Antibody Fv variants against ferrous iron transport protein A

A phenylalanine near the N terminus marks the binding site on ferrous iron transport protein A from Clostridiaceae, offering an aromatic ring among polar and charged neighbours. The binder is an antibody Fv with heavy (HC) and light (LC) chains. All structures and effects on binding are computed estimates, presumably reasonable, and none is measured.

Target sequence: MMPLSFVNSGEVVEIIKIVGNENFVKRLMEMGFNTGSQVKMVKNSDGNLIVGLGEGRIVLGRAMAGKVMVSN

Starting design: VH: EVQLLESGGGLVQPGGSLRLSCAASGFTLNDYAMAWVRQAPGKGLEWVSLLMGESDDAYYADSVKGRFTISRDNSKNTLFLQMNRLRVEDTAVYFCVRNKSRTSLALGLWGRGTLVTVSS VL: DIQMTQSPSTLSASVGDRVTMTCRASQTLKKRLAWYQQKPGKAPKLLIYQASSLESGIPSRFSGSGSGTEFTLTISSLQPDDVATYYCQQLSVTSTFGLGTKVEIK

Backbone model:
Amino acid sequence: MMPLSFVNSGEVVEIIKIVGNENFVKRLMEMGFNTGSQVKMVKNSDGNLIVGLGEGRIVLGRAMAGKVMVSN
Amino acid sequence: EVQLLESGGGLVQPGGSLRLSCAASGFTLNDYAMAWVRQAPGKGLEWVSLLMGESDDAYYADSVKGRFTISRDNSKNTLFLQMNRLRVEDTAVYFCVRNKSRTSLALGLWGRGTLVTVSS
Amino acid sequence: DIQMTQSPSTLSASVGDRVTMTCRASQTLKKRLAWYQQKPGKAPKLLIYQASSLESGIPSRFSGSGSGTEFTLTISSLQPDDVATYYCQQLSVTSTFGLGTKVEIK
């Protein structure tokens, strides 16, 4: 298990869980970060991350991405 | 220029406590994931703990959960490992380590280590 | 927990030999594996990250390969300076190291 923030560009990973308080977890789940969902890392560099989720892309802060836990 | 310097090791009796410090220079601790790795005399490397940059999420090896606490003081650019209820098997050189980059958990920058001896 | 199995535990070879050591994981790592070199009395040094990427400043005689569950570190021409113990590491929030491969010169 690892944070989404350390997934390399081009990788596809599966969400295991979100770490945080109830409101934070609910907001991320509403954006599509649900357990079992696949996420593609589109861009992971020194700034914000861009991830593919379903048919869309989401810009995600590194601190927030650090709370999205994914499978190896 | 970019360095990690551990301190606070020494001799302690079983059941005792010790706090390790790791002073960072040449970079901002909060920007990186930081780790403690230990090595018992004549043994291999053992991962101990990880503290995420920015988010303060901390992770521990099962062997130290509930006894060790990783933390940082950003104003002093210093990482800590509070070790409580020490056991003889905690005897090791403890390395402070920074990840290679903000996007990789590979352990790129190592301190020299500090020796902790737990003995009666 | 992901178990890491390194082999051989000790490897003895002559200067100039091509040497190879392996690391196997109990679960797929994809490419989330690093290799380290440690000489006696010194801190470990990162050699390879992401299974095959050579760290800056590391001689090109070192190379890594593999993905999934089986990974290999190769030294194309063993030098006296390469006498060390080599560790693999799976990269996660609860990381683990292999037990090491000690490389010696005959």

Numbering runs sequentially along each chain. Binder residues carry an HC or LC tag, and untagged residues belong to the target. At the start, HC Met52 and HC Leu105 rest against the phenylalanine, Phe6. HC Asp57 forms a salt bridge with Lys67, LC Arg32 forms another with Glu11, and LC Val93 pairs its backbone with that of Met1.

Step 1. LC K30H, when placed in the starting design, favorably shifts predicted binding. The lysine in CDR-L1 hydrogen bonds to the Val12 backbone and leans on Asn72. Histidine instead lies against Glu11 and hydrogen bonds to the backbone of Asn72, the last target residue, while HC Met52 loses touch with Pro3. A compact polar ring may suit this chain end better than a long, flexible side chain. The swap is kept.

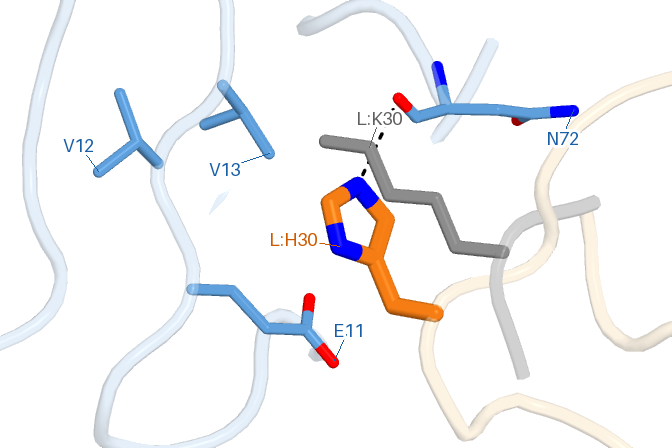
LC K30H beside Glu11, Val12, Val13 and Asn72, with the old side chain in gray, the new one in orange and target residues in blue. These views use one predicted model apiece and draw its polar contacts as dashes; only those that persist from model to model count as bonds in the text.

Step 2. Introduced into the best design so far, LC R32Y lowers the predicted affinity. Both side chains at this CDR-L1 position contact Met2, but tyrosine exchanges the Glu11 salt bridge for a hydrogen bond to the Asn8 backbone. LC His30 also shifts its packing from Glu11 to Asn72. In this setting, the new contacts apparently fail to repay those lost at Glu11, and the swap is dropped.

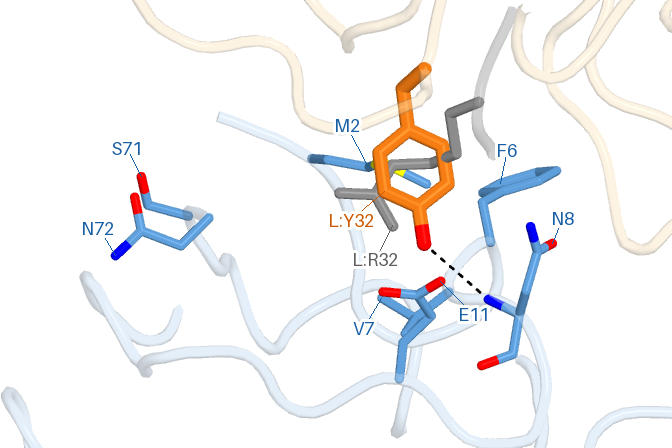
LC R32Y among target residues including Met2, Asn8, Glu11 and Asn72.

Step 3. In the computational screen, HC G53Y is predicted to leave binding about unchanged. The CDR-H2 glycine has no lasting contact with the target. Tyrosine lies against Phe6 and Arg62 and hydrogen bonds to Ser5 and to the backbones of Arg62 and Gly66, while HC Met52 regains Pro3. These added contacts do not explain the flat result, and the swap is not adopted here.

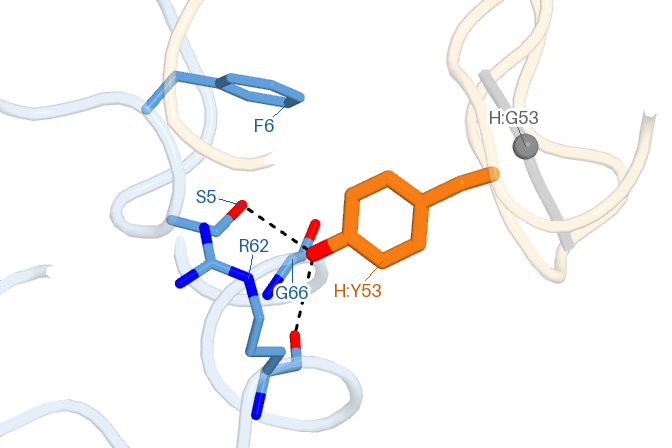
HC G53Y with Ser5, Phe6, Arg62 and Gly66.

Step 4. HC R102K, when placed in the best design so far, leaves modelled binding about where it was. The CDR-H3 arginine rests on Arg62 and makes a backbone hydrogen bond to it, at the price of bringing positive charges together. Lysine keeps the packing and the bond without that close approach. It is still a cation, which may limit any relief. Arginine stays.

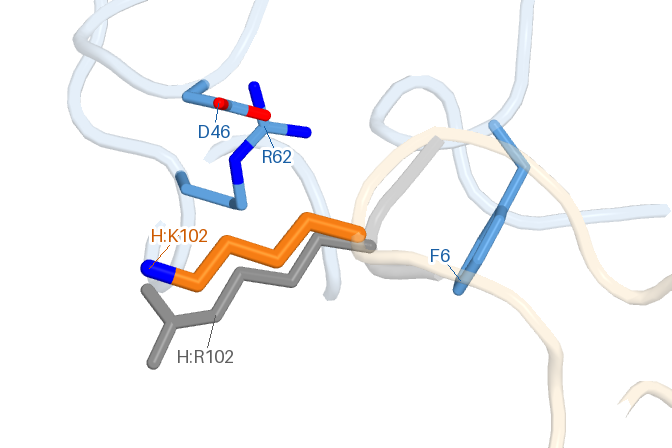
HC R102K with Phe6, Asp46 and Arg62.

Step 5. Introduced into the binder, HC T103W compromises the computed affinity. Threonine in CDR-H3 sits against Asn44 and Ser45. Tryptophan gives up Asn44 and spreads over Ser45, Asp46 and Arg62. Elsewhere, LC Val93 gains packing with Met1, and the charge of HC Arg102 moves away from Arg62. Despite these apparent gains, the bulky ring may be a poor match for this polar patch. The swap is discarded.

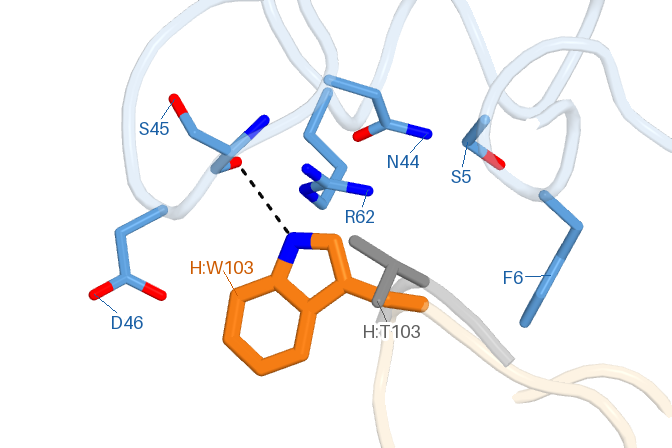
HC T103W near Asn44, Ser45, Asp46 and Arg62.

Step 6. HC G53Y combined with LC R32Y/L91Q is predicted to strengthen binding. HC Tyr53 again spans Ser5, Phe6, Arg62 and Gly66. LC Tyr32 again trades the Glu11 salt bridge for the Asn8 backbone, now touching Asn72 as well as Met2. In CDR-L3, a leucine that only grazes Met2 becomes a glutamine with a backbone hydrogen bond to Asn72. HC Asp31 gains a backbone hydrogen bond to Arg62, HC Met52 settles against Pro3 and Gly66, and LC His30 leaves Glu11. Neither tyrosine helps alone, so the gain may come from the glutamine or from cooperation among the swaps. All three are carried forward.

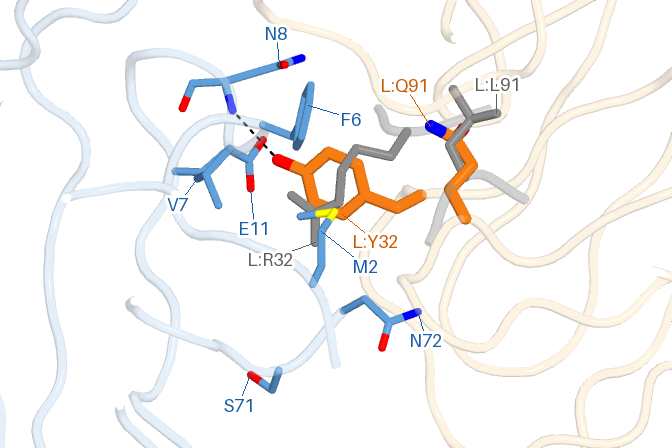
LC R32Y/L91Q among target residues including Met2, Asn8, Glu11 and Asn72.

Step 7. LC S53T, when placed in the best design so far, leaves predicted binding much as it was. Neither serine nor threonine at this CDR-L2 position holds a contact with the target, so the extra methyl group probably has little to act on. HC Met52 picks up a contact with Phe6, without evident benefit. Serine is retained.

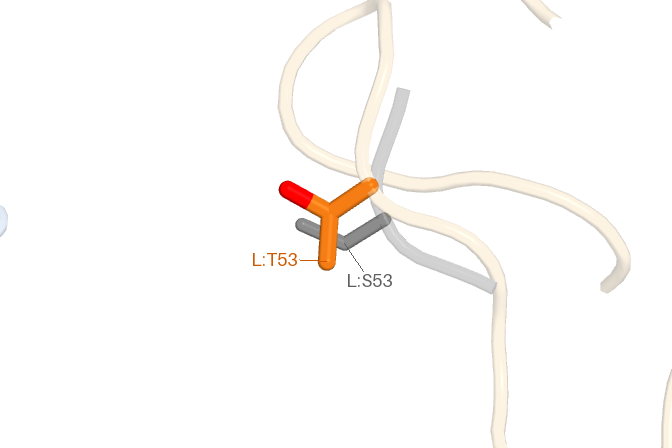
LC S53T, with no target residue near enough to be drawn.

Step 8. Introduced together, HC D31E/D57L and LC Y32D severely compromise the predicted affinity. In CDR-H1, HC Glu31 loses the backbone hydrogen bond to Arg62. HC Leu57 reaches Val19 but cannot form the salt bridge with Lys67. LC Asp32 keeps Met2 while losing Asn8 and Asn72. LC Lys31 also lets go of Asn8 and Glu11, and LC Gln90 of Asn72. A new salt bridge from HC Arg102 to Asp46 does not compensate. The broad loss of polar contacts plausibly explains the decline, though no single swap can be blamed, and the set is dropped.

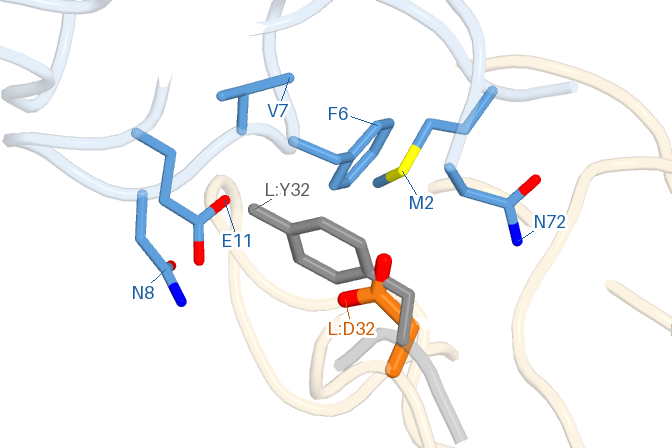
LC Y32D near Met2, Asn8, Glu11 and Asn72.

Step 9. Screened again in the newer background, HC R102K is predicted to leave binding about unchanged. Lysine still lies against Arg62 and avoids the close pairing of like charges, but this time the backbone hydrogen bond disappears. The two effects may roughly cancel, and arginine remains.

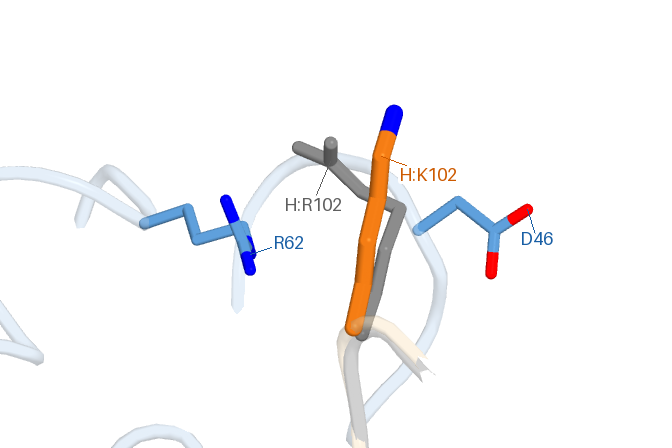
HC R102K with Asp46 and Arg62.

Step 10. HC Y59E, when placed in the best design so far, shifts predicted binding sharply for the worse. The CDR-H2 tyrosine only brushes Met1, Val19 and Met69. The glutamate variant cannot be placed reliably on the target, so its contacts are unknown. A charge beside these hydrophobic residues may be costly, or the ring may support the binder's own structure. Tyrosine is kept.

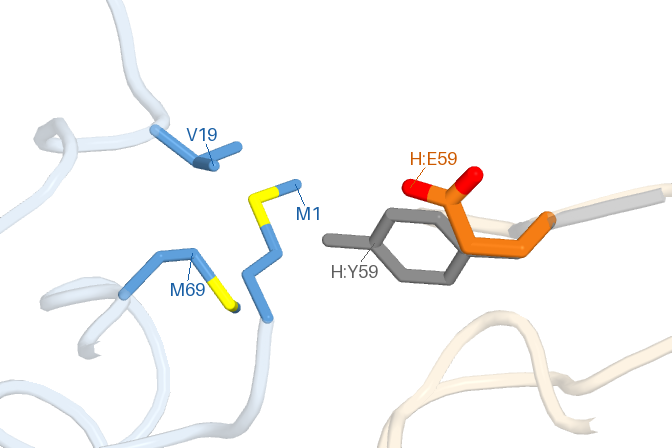
HC Y59E, overlaid on the earlier design's pose, with Met1, Val19 and Met69.

Step 11. Introduced into the binder, HC Y53K gives a much lower computed affinity. Lysine keeps none of the tyrosine's contacts with Ser5, Phe6, Arg62 and Gly66. HC Asp31 loses its bond to Arg62, HC Arg102 no longer rests on that residue, and HC Met52 trades Gly66 for Phe6. Because glycine and tyrosine perform alike in step 3, removal of the ring may be only part of the cause, and a positive charge near Arg62 could carry its own penalty. The swap is rejected.

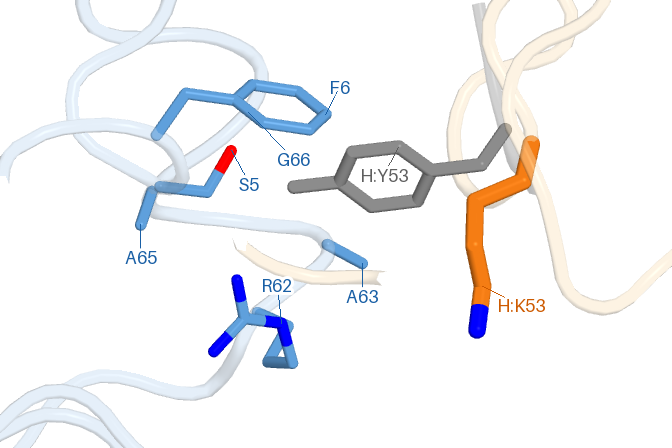
HC Y53K near Ser5, Phe6, Arg62 and Gly66.

Step 12. In the screen, HC A33V is predicted to strengthen binding. Alanine in CDR-H1 scarcely reaches Phe6, whereas valine packs against it, and no other contact changes. The added methyl groups probably fill a small gap beside the ring and bury more nonpolar surface. The swap is carried forward.

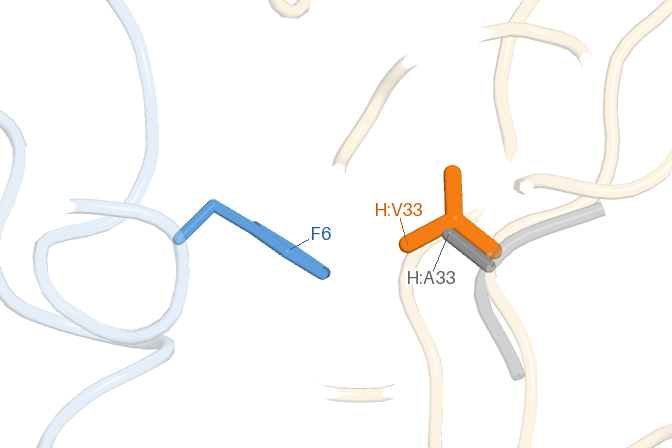
HC A33V with Phe6.

Step 13. HC S55T/R102Y and LC Y32F, when placed in the best design so far, cause a large unfavorable shift in modelled binding. HC Thr55 in CDR-H2 skims Lys67 just as serine does. HC Tyr102 removes the like charge near Arg62 and extends its packing to Ser45 and Asp46. LC Phe32 keeps Met2 and Asn72 and adds Val7, but it lacks the hydroxyl and loses the hydrogen bond to Asn8. LC His30 also detaches from Val13 and Ser71. The LC losses are a plausible cause, although the swaps are not tested separately. None is kept.

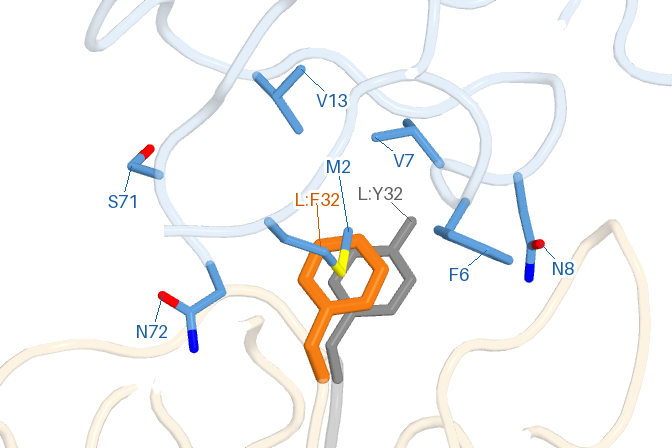
LC Y32F among target residues including Met2, Val7, Asn8 and Asn72.

Step 14. Introduced into the binder, HC T103V essentially conserves the predicted affinity. Valine has nearly the shape of threonine and sits against Asn44 in the same way. Taken with the tryptophan result, this suggests that compact size matters more here than the hydroxyl does. Threonine stays.

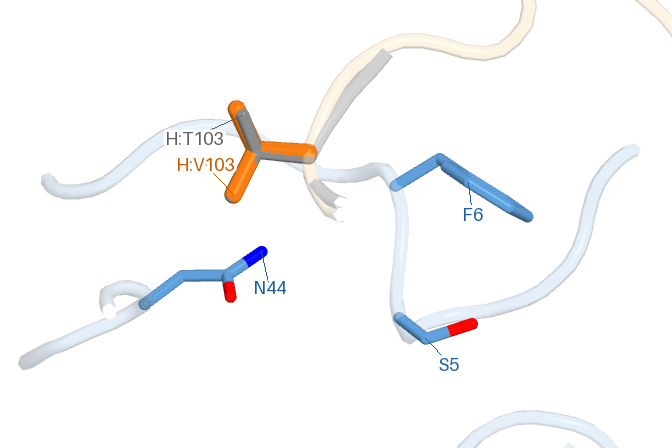
HC T103V with Ser5, Phe6 and Asn44.

Step 15. HC E54D is predicted to leave binding about unchanged. Both acidic side chains at this CDR-H2 position make only glancing contact with Ala63, so shortening by one methylene probably alters little that the target encounters. Glutamate is retained.

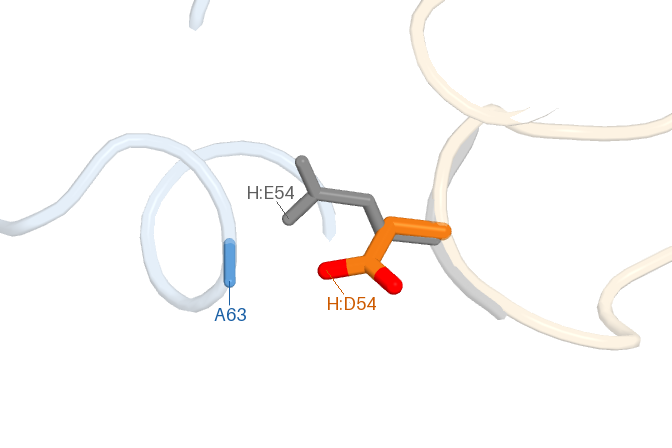
HC E54D with Ala63.

Step 16. HC D31G/R102K/S104Q, when placed in the best design so far, leaves computed binding roughly where it was. HC Asp31 by now only grazes Arg62, and glycine restores a backbone hydrogen bond to it. HC Lys102 adds another, while keeping both the packing and the nearby like charge. In CDR-H3, HC Gln104 hydrogen bonds to Asn8, where serine merely brushes Phe6. HC Thr103 gains Ser45 and LC His30 loses Val13. The contacts do not make clear why the new bonds bring no net gain, and the set is not adopted.

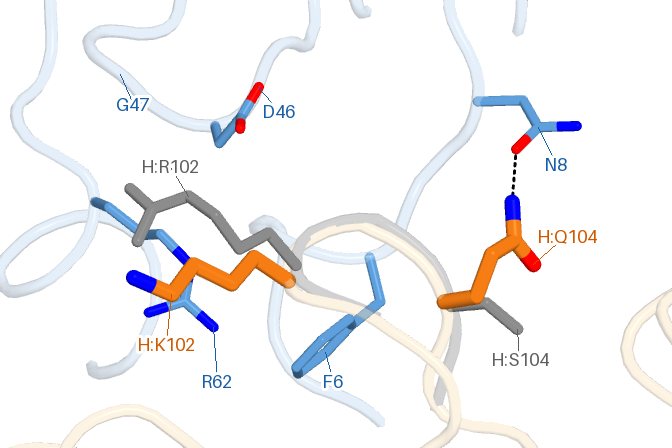
HC R102K/S104Q near Phe6, Asn8, Asp46 and Arg62.

Step 17. Introduced together, HC Y59L/R102T and LC Y32E greatly reduce the predicted affinity. HC Leu59 loses the tyrosine's light contact with Met1, Val19 and Met69. HC Thr102 stays against Arg62 without the like charge. LC Glu32 holds only Met2, giving up Asn8 and Asn72, and LC His30 again leaves Val13 and Ser71. As in step 8, an acid near Glu11 may be unfavorable, but the accompanying swaps could contribute just as much. The set is dropped.

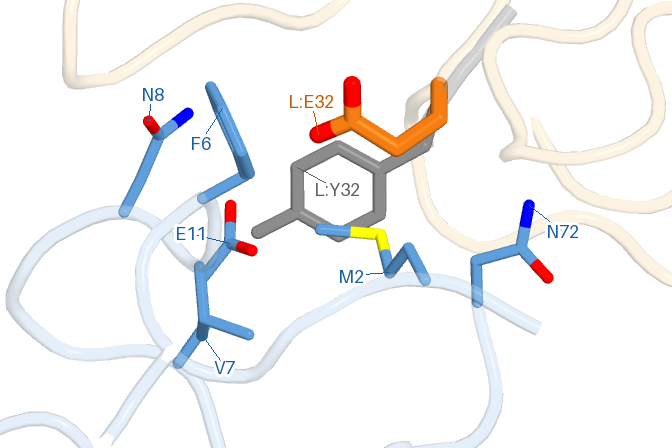
LC Y32E near Met2, Asn8, Glu11 and Asn72.

The best design overall is the one reached in step 12. It carries HC A33V/G53Y and LC K30H/R32Y/L91Q, has a confidently modelled interface, and is predicted to bind far better than the starting design.

Final design: VH: EVQLLESGGGLVQPGGSLRLSCAASGFTLNDYVMAWVRQAPGKGLEWVSLLMYESDDAYYADSVKGRFTISRDNSKNTLFLQMNRLRVEDTAVYFCVRNKSRTSLALGLWGRGTLVTVSS VL: DIQMTQSPSTLSASVGDRVTMTCRASQTLHKYLAWYQQKPGKAPKLLIYQASSLESGIPSRFSGSGSGTEFTLTISSLQPDDVATYYCQQQSVTSTFGLGTKVEIK

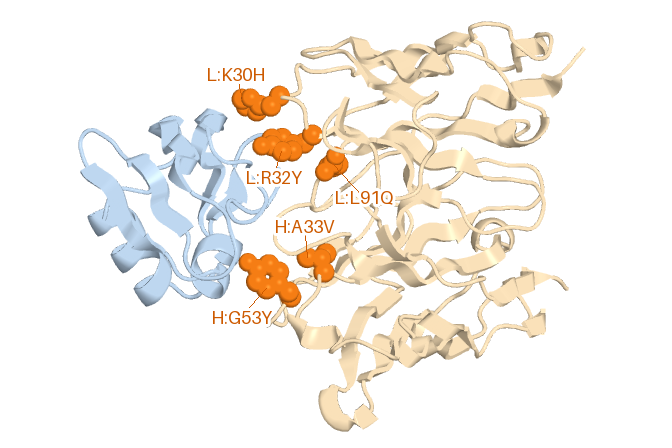
The final complex, with the target in pale blue, the binder in pale orange and side chains that differ from the start as orange spheres.

The predictions favor a binder that surrounds Phe6 with nonpolar surface and engages both ends of the target chain. Around Phe6, this means a small branched side chain, HC Val33, alongside HC Leu105 and HC Tyr53, with HC Met52 covering Pro3 and Gly66. At the C terminus, the favored residues can both pack and hydrogen bond: LC His30, LC Tyr32, LC Gln90 and LC Gln91 gather around Asn72, and the tyrosine also reaches the Asn8 backbone. LC Val93 holds the N terminus, while HC Asp57 and LC Lys31 supply opposite charges for Lys67 and Glu11. Only LC His30 and HC Val33 improve predicted binding as single swaps, so HC Tyr53, LC Tyr32 and LC Gln91 are best taken as a group.

The predictions tolerate conservative swaps at HC positions 54, 102 and 103 and at LC position 53, without rewarding them. They disfavor lysine at HC 53, glutamate in place of the lightly contacting HC Tyr59, and a bulky ring at HC 103. They also disfavor every tested combination that replaces LC Tyr32 with an acid or with phenylalanine.